# Mutating a minibinder against a Bacillus Gp49-like protein

The target is a phage-derived Gp49-like protein (DUF891) from Bacillus, or possibly one domain of it. The binding site spans its N-terminal strand, nearby loops and a neighboring helical surface.

Target sequence: MGKARITQYPNLVFVESVLEMLNAPSKEVKRKVSESLFLLNAHGTNNDYLQGRIEKTHRDRIWEMKFKDKSKTEWRILFKKISSKTNPPQYVLLHMFRKTTKPITKRDLDTAERVAKREGF

The starting design is a 70-residue minibinder: GKIIMIALLIIWQEAVSDPEIREEARRIMYDDSINNEEMGEKLIKLYKKHPDAFGIEVDGEELKKKLFSV

All structures here are computed, and every gain, loss or tie is an estimate rather than a measurement. Each mutant is made from, and compared with, the best design so far, called the incumbent. Mutations always refer to the binder.

## E57Y

Is E57Y an upgrade? No, it is predicted to be more of a sidegrade. On the binder's strand, E57 pairs its backbone with target R5 and hydrogen-bonds to target T7. Tyrosine keeps the pairing but drops the T7 bond, suggesting that this bond is dispensable. The starting design stays.

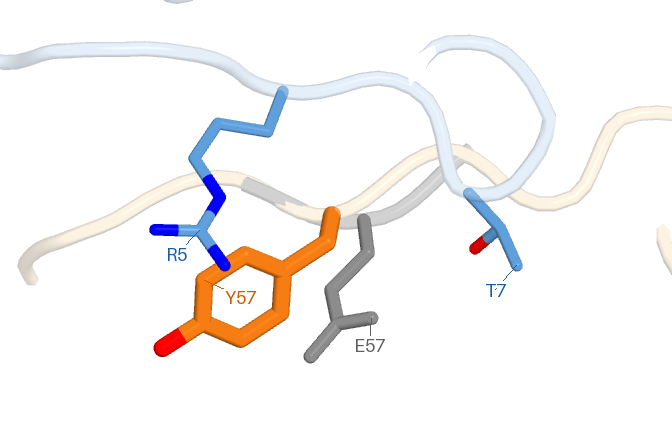
E57Y beside target R5 and T7, with the old side chain gray, the new one orange and target residues blue. The close-ups each come from a single predicted structure, whose polar contacts are dashed; the description keeps to bonds found in a majority of the models.

## I3M

Does I3M improve, impair or maintain binding? It likely maintains it. In the binder's first helix, I3 rests against target E20. Methionine instead meets target N23, adding a backbone hydrogen bond there. The trade looks even, and the mutation is not kept.

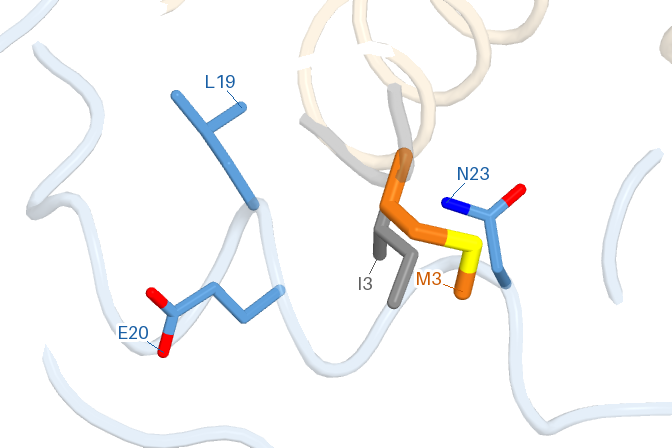
I3M with target L19, E20 and N23.

## D31S, N36D, M39E and G55K

Should you prioritize the mutant carrying D31S, N36D, M39E and G55K? There is no particular reason to, as predicted binding is unchanged.

In the binder's third helix, D36 and E39 form salt bridges with target K30 and K27, respectively, replacing hydrogen bonds and packing. Loop residues S31 and K55 still bond through their backbones. The first helix loses some packing, which may offset the new charge pairs. The incumbent stands.

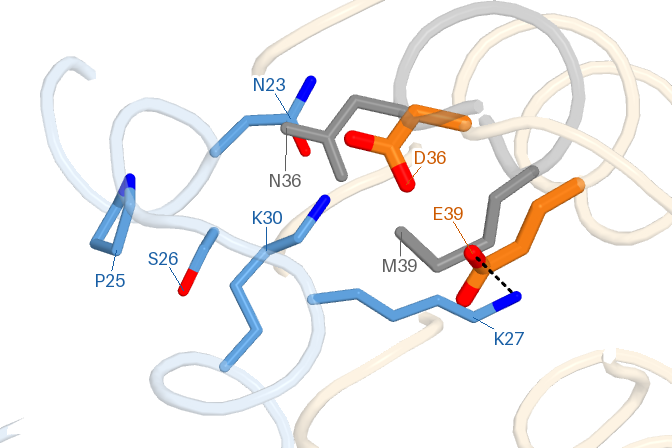
N36D and M39E near target P25, K27 and K30.

## N35S

Would you expect N35S to loosen the binder's hold? No, it is predicted to tighten it, and this mutant becomes the incumbent.

The binder's loop asparagine has no lasting contact with the target, and serine only grazes target K27. Elsewhere, binder I3 moves from target E20 to N23. These small changes do not explain the gain.

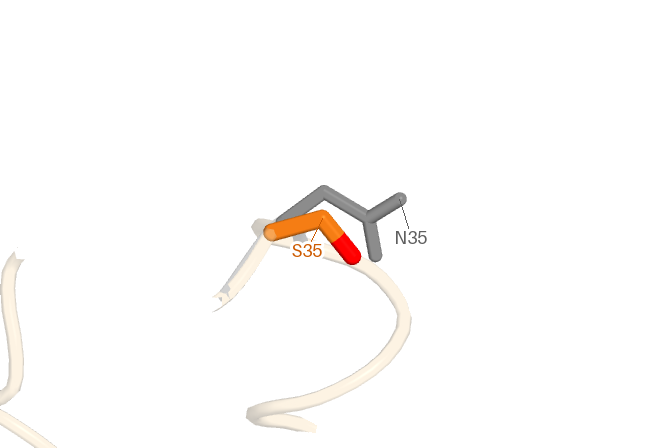
N35S, with no target residue close enough to draw.

## W12F, A53K, G55K and S69K

Does combining W12F, A53K, G55K and S69K raise binding? It doesn't; the prediction is flat.

In the first helix, phenylalanine covers target I6 and Q8 as tryptophan does, though without the hydrogen bond to Q8. The new loop lysines add little: K53 only brushes target Q8, K55 retains the backbone bonds to target T7, and K69 finds no regular partner. None is carried forward.

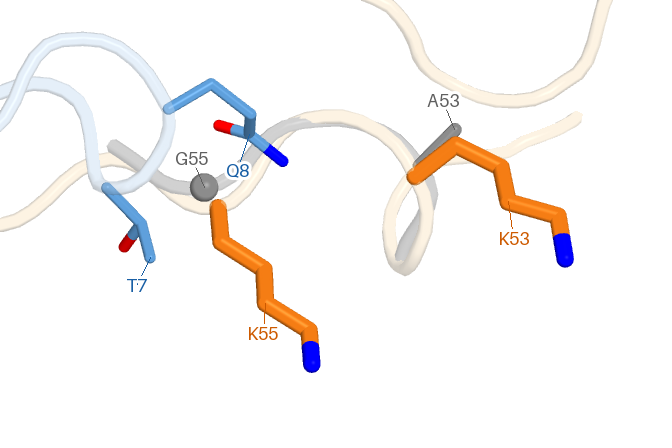
G55K and A53K beside target T7 and Q8.

## G60I

Is the G60I mutant a stronger or weaker binder than the incumbent? It is predicted to be weaker, and is dropped.

Unlike the loop glycine, isoleucine lies against target G2 and E16. However, the binder's fourth helix gives up contacts: L63 leaves target K3 and E16, and K66 loses its salt bridge to E16. The added bulk seems to displace more useful neighbors.

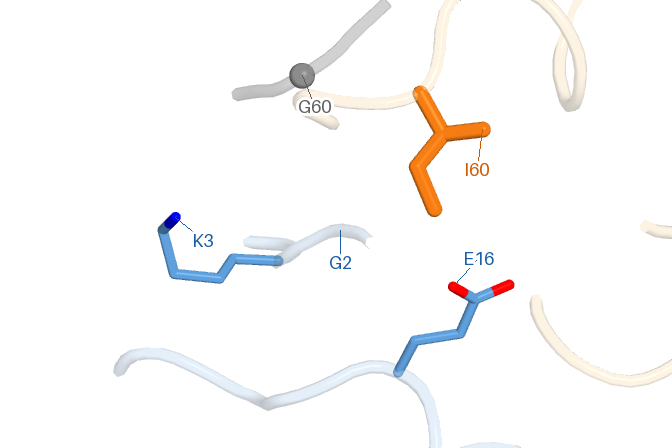
G60I near target G2, K3 and E16, with the old binder laid onto the new pose.

## N36Q

Is N36Q an upgrade? No, the model makes it a sidegrade, so the incumbent stays. In the third helix, the longer amide still touches target K27 and hydrogen-bonds to target K30. It exchanges a bond to the backbone of target P25 for packing against neighboring S26, apparently at no net cost.

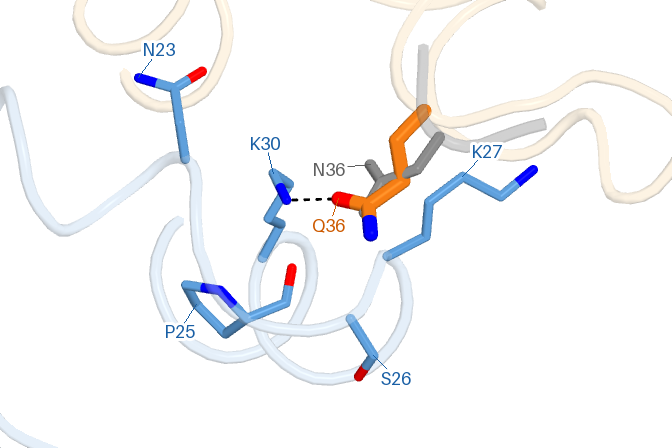
N36Q with target P25, S26, K27 and K30.

## K66V

Is K66V likely to improve, impair or maintain binding? It likely impairs it. From the fourth helix, K66 forms salt bridges with target E16 and E20. Valine is short and uncharged and makes no stable contact, so the lost charge pairing is the probable cause. Lysine stays.

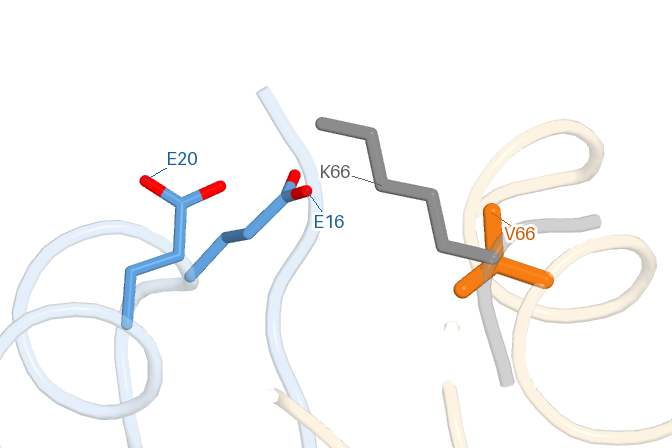
K66V with target E16 and E20.

## I11R

Does I11R deserve priority when choosing binders to make? No, move it down the queue, because predicted binding falls.

In the first helix, I11 nestles among target I6, Y9, F14, L22 and L37. Arginine leaves this largely hydrophobic pocket and merely skims target S34 and E35. The binder shifts, and its I4 and A7 come off target L19. The cost of burying a charge plausibly explains this, and isoleucine is retained.

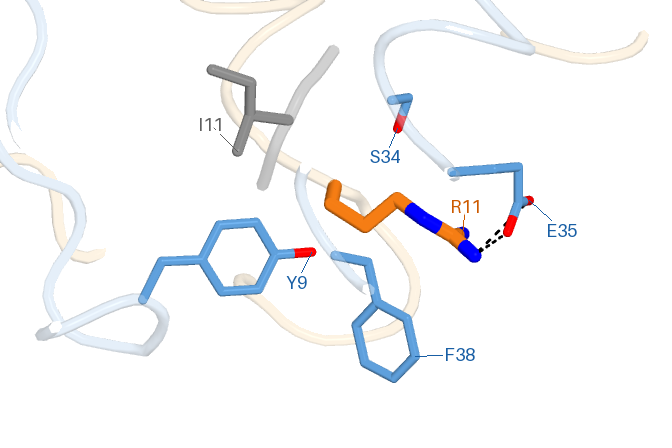
I11R near target Y9, S34, E35 and F38, with the old binder laid onto the new pose.

## I11R, E14R, N36E and E57R

Would I11R, E14R, N36E and E57R together loosen the hold? Yes, the predicted hold is far looser, and the incumbent stays.

The model cannot place this mutant reliably, so its contacts are unknown. In the incumbent, I11 fills the pocket, E14 lies against target S34 and F38, N36 bonds to target P25 and K30, and E57 pairs with target R5. I11R hurts by itself, but the extra loss cannot be assigned to any one companion.

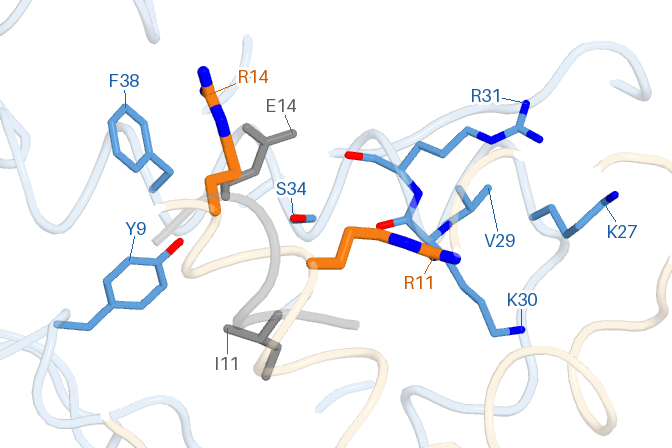
I11R and E14R laid onto the earlier design's pose, near target Y9, S34 and F38.

## L8F, I10F, I56Q and E57H

Do L8F, I10F, I56Q and E57H raise binding? They don't; together they are predicted to lower it.

In the first helix, F8 keeps leucine's contact with target L19 but loses target I6, while F10 preserves the contacts with target K30 and S34. On the strand, Q56 loses a faint touch on target R5, and H57 no longer pairs with that residue's backbone. Poorer helix packing or strand pairing could be responsible. The set is discarded.

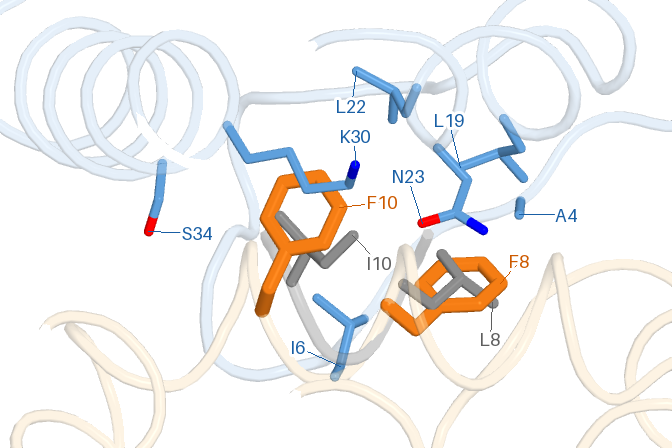
I10F and L8F with target I6, L19, K30 and S34.

## E14N, D31G, N36D and D59P

Is the mutant with E14N, D31G, N36D and D59P stronger or weaker than the incumbent? It is computed to be far weaker, and is set aside.

No trustworthy complex emerges. The original E14, D31 and N36 engage the target's helical side, while D59 has both a backbone pairing and a salt bridge with target K3. Proline has neither a backbone NH nor a charge, which makes D59P a suspect, though it is not tested alone.

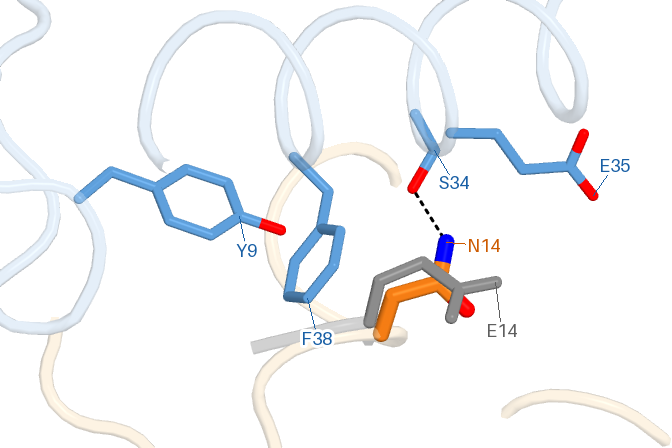
E14N with target Y9, S34, E35 and F38.

## I10A, D31L, I56P and K66H

Is the combination of I10A, D31L, I56P and K66H an upgrade? No, it is a large predicted downgrade, and the incumbent holds.

Again the binder's placement is too uncertain to read. Alanine could reduce packing against target K30, leucine could disturb the loop beside target K27, and proline could distort the binder's strand. Mostly neutral histidine is also a doubtful substitute for K66. Their shares of the loss are unknown.

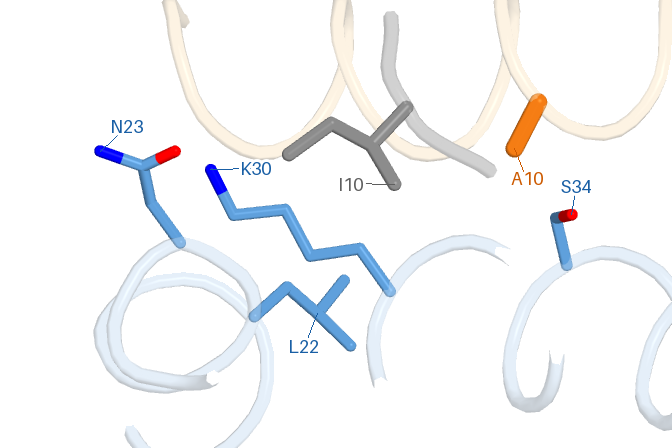
I10A with target L22, N23, K30 and S34.

## W12A

Does W12A improve, impair or maintain binding? It likely improves it by a wide margin, making this the new incumbent.

Tryptophan lies against target I6 and Q8 and hydrogen-bonds to Q8. Alanine keeps only the I6 contact, while binder A15 now reaches target F38. Perhaps a bulky ring keeps the first helix from settling, which would also fit the flat result for the mutant containing W12F. Alanine's preference for helices may help too.

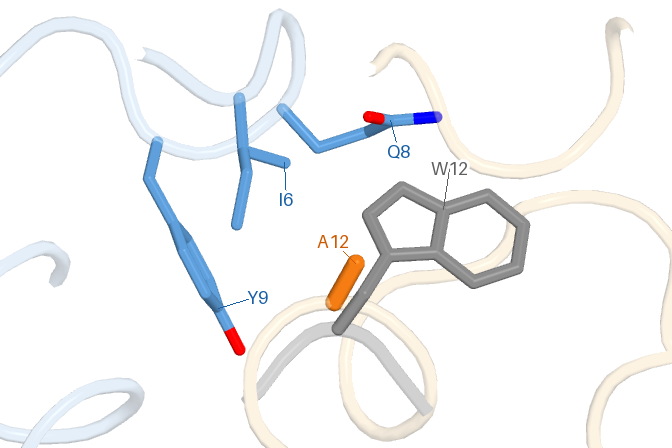
W12A beside target I6, Q8 and Y9.

## I4L

Should you prioritize I4L? Not especially, since modelled binding is about the same. Either hydrophobic side chain on the first helix sits against target E16, L19 and E20. Binder I11 loses touch with target I6, and binder A15 with target F38, at no apparent cost. The incumbent is unchanged.

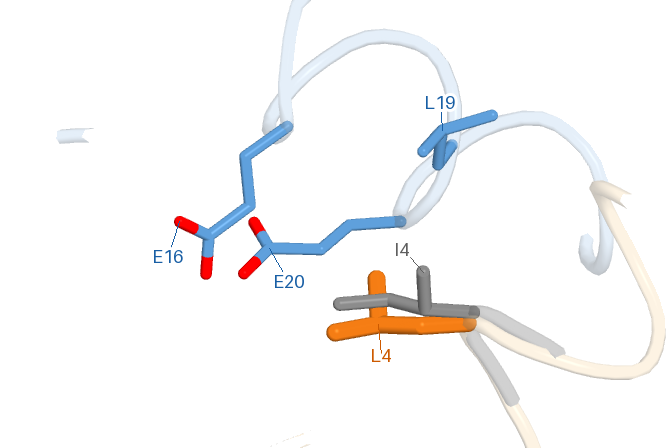
I4L with target E16, L19 and E20.

## S35D

Would you expect S35D to loosen the hold? No, the predicted hold is unchanged, and serine stays. Both residues only graze target K27 from the binder's loop. An acid near a lysine might suggest a salt bridge, but none appears.

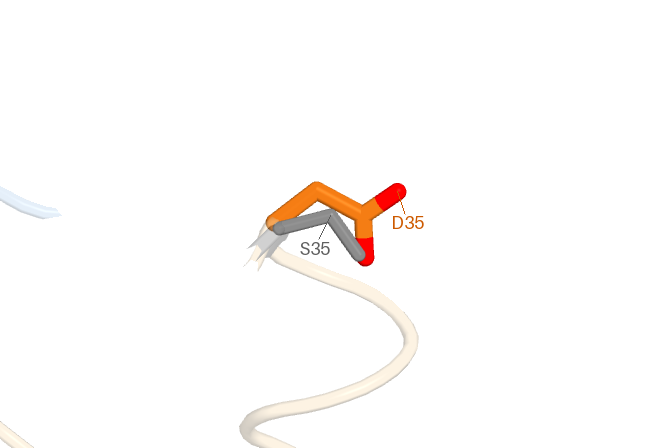
S35D, with no target residue near enough to show.

## I3E, I4L, E14P and L67V

Does the set I3E, I4L, E14P and L67V raise binding? It does in the prediction, and all four join the incumbent.

In the first helix, E3 keeps its contacts with target N23 but leaves target E20, and L4 packs as isoleucine does. P14 lies against target S34 as well as F38, while V67 in the fourth helix stays off the interface. Some contacts vanish, including binder Q13's hydrogen bond to target S34, so the structure offers no clear explanation. I4L alone is neutral, and none of the others can be singled out.

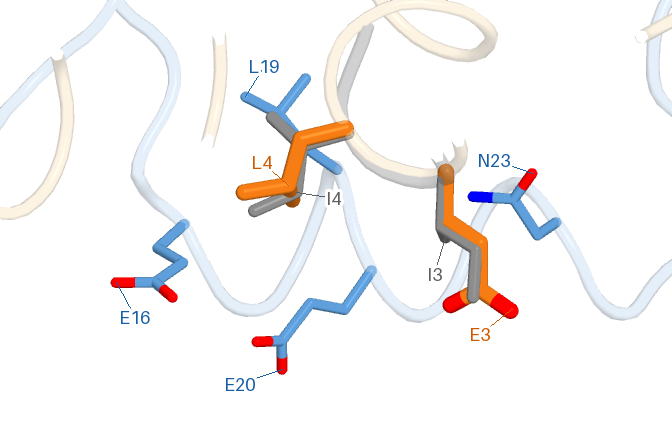
I4L and I3E with target E16, L19, E20 and N23.

## P14V, M29R, G55K and G60N

Do P14V, M29R, G55K and G60N make a stronger or weaker binder? The prediction is far weaker, so none is kept.

V14 retains target F38 but loses S34. In the second helix, R29 adds hydrogen bonds to target K30 and S34. Among the loop residues, K55 leans on target T7 and Q8, and N60 on target G2. Meanwhile, binder I10 loses its backbone bond to target S34, and binder E57 its packing. Arginine may be poorly suited beside positively charged target K30 and R31, but the cause is not isolated.

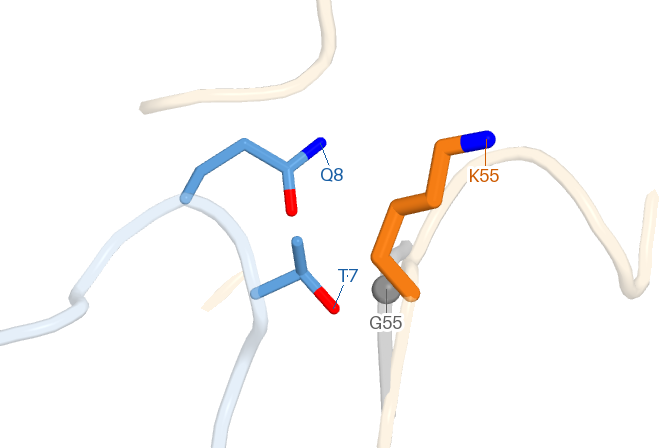
G55K beside target T7 and Q8.

## The best design and what the target wants

The best design carries I3E, I4L, W12A, E14P, N35S and L67V. It is predicted to bind far better than the start, with a confidently modelled interface.

Final sequence: GKELMIALLIIAQPAVSDPEIREEARRIMYDDSISNEEMGEKLIKLYKKHPDAFGIEVDGEELKKKVFSV

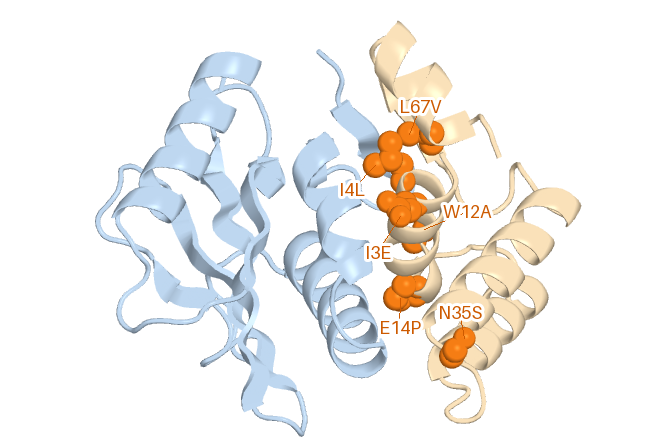
The final complex, with the target pale blue, the binder pale orange and side chains that differ from the start as orange spheres.

The predictions favor a first helix with a hydrophobic face. Binder I11 occupies the pocket lined by target Y9, F14, L22 and L37, while A7, L8 and either leucine or isoleucine at position 4 cover target L19. Position 12 does best small, with alanine giving the largest gain of any single mutation.

Around that core, they favor a binder strand and adjoining loop whose backbone at positions 55, 57 and 59 pairs with target T7, R5 and K3, along with a lysine at 66 for target E16. Binder position 36 accepts either amide side chain to bond with target K30, and serine or aspartate is preferred to asparagine at 35.

They argue against arginine at binder position 11, tryptophan at 12, bulk at 60 and losing the charge at 66. Proline depends on its setting: it is accommodated at 14, but both mutants that put it in the strand fare far worse, albeit alongside other mutations, so it is best avoided there.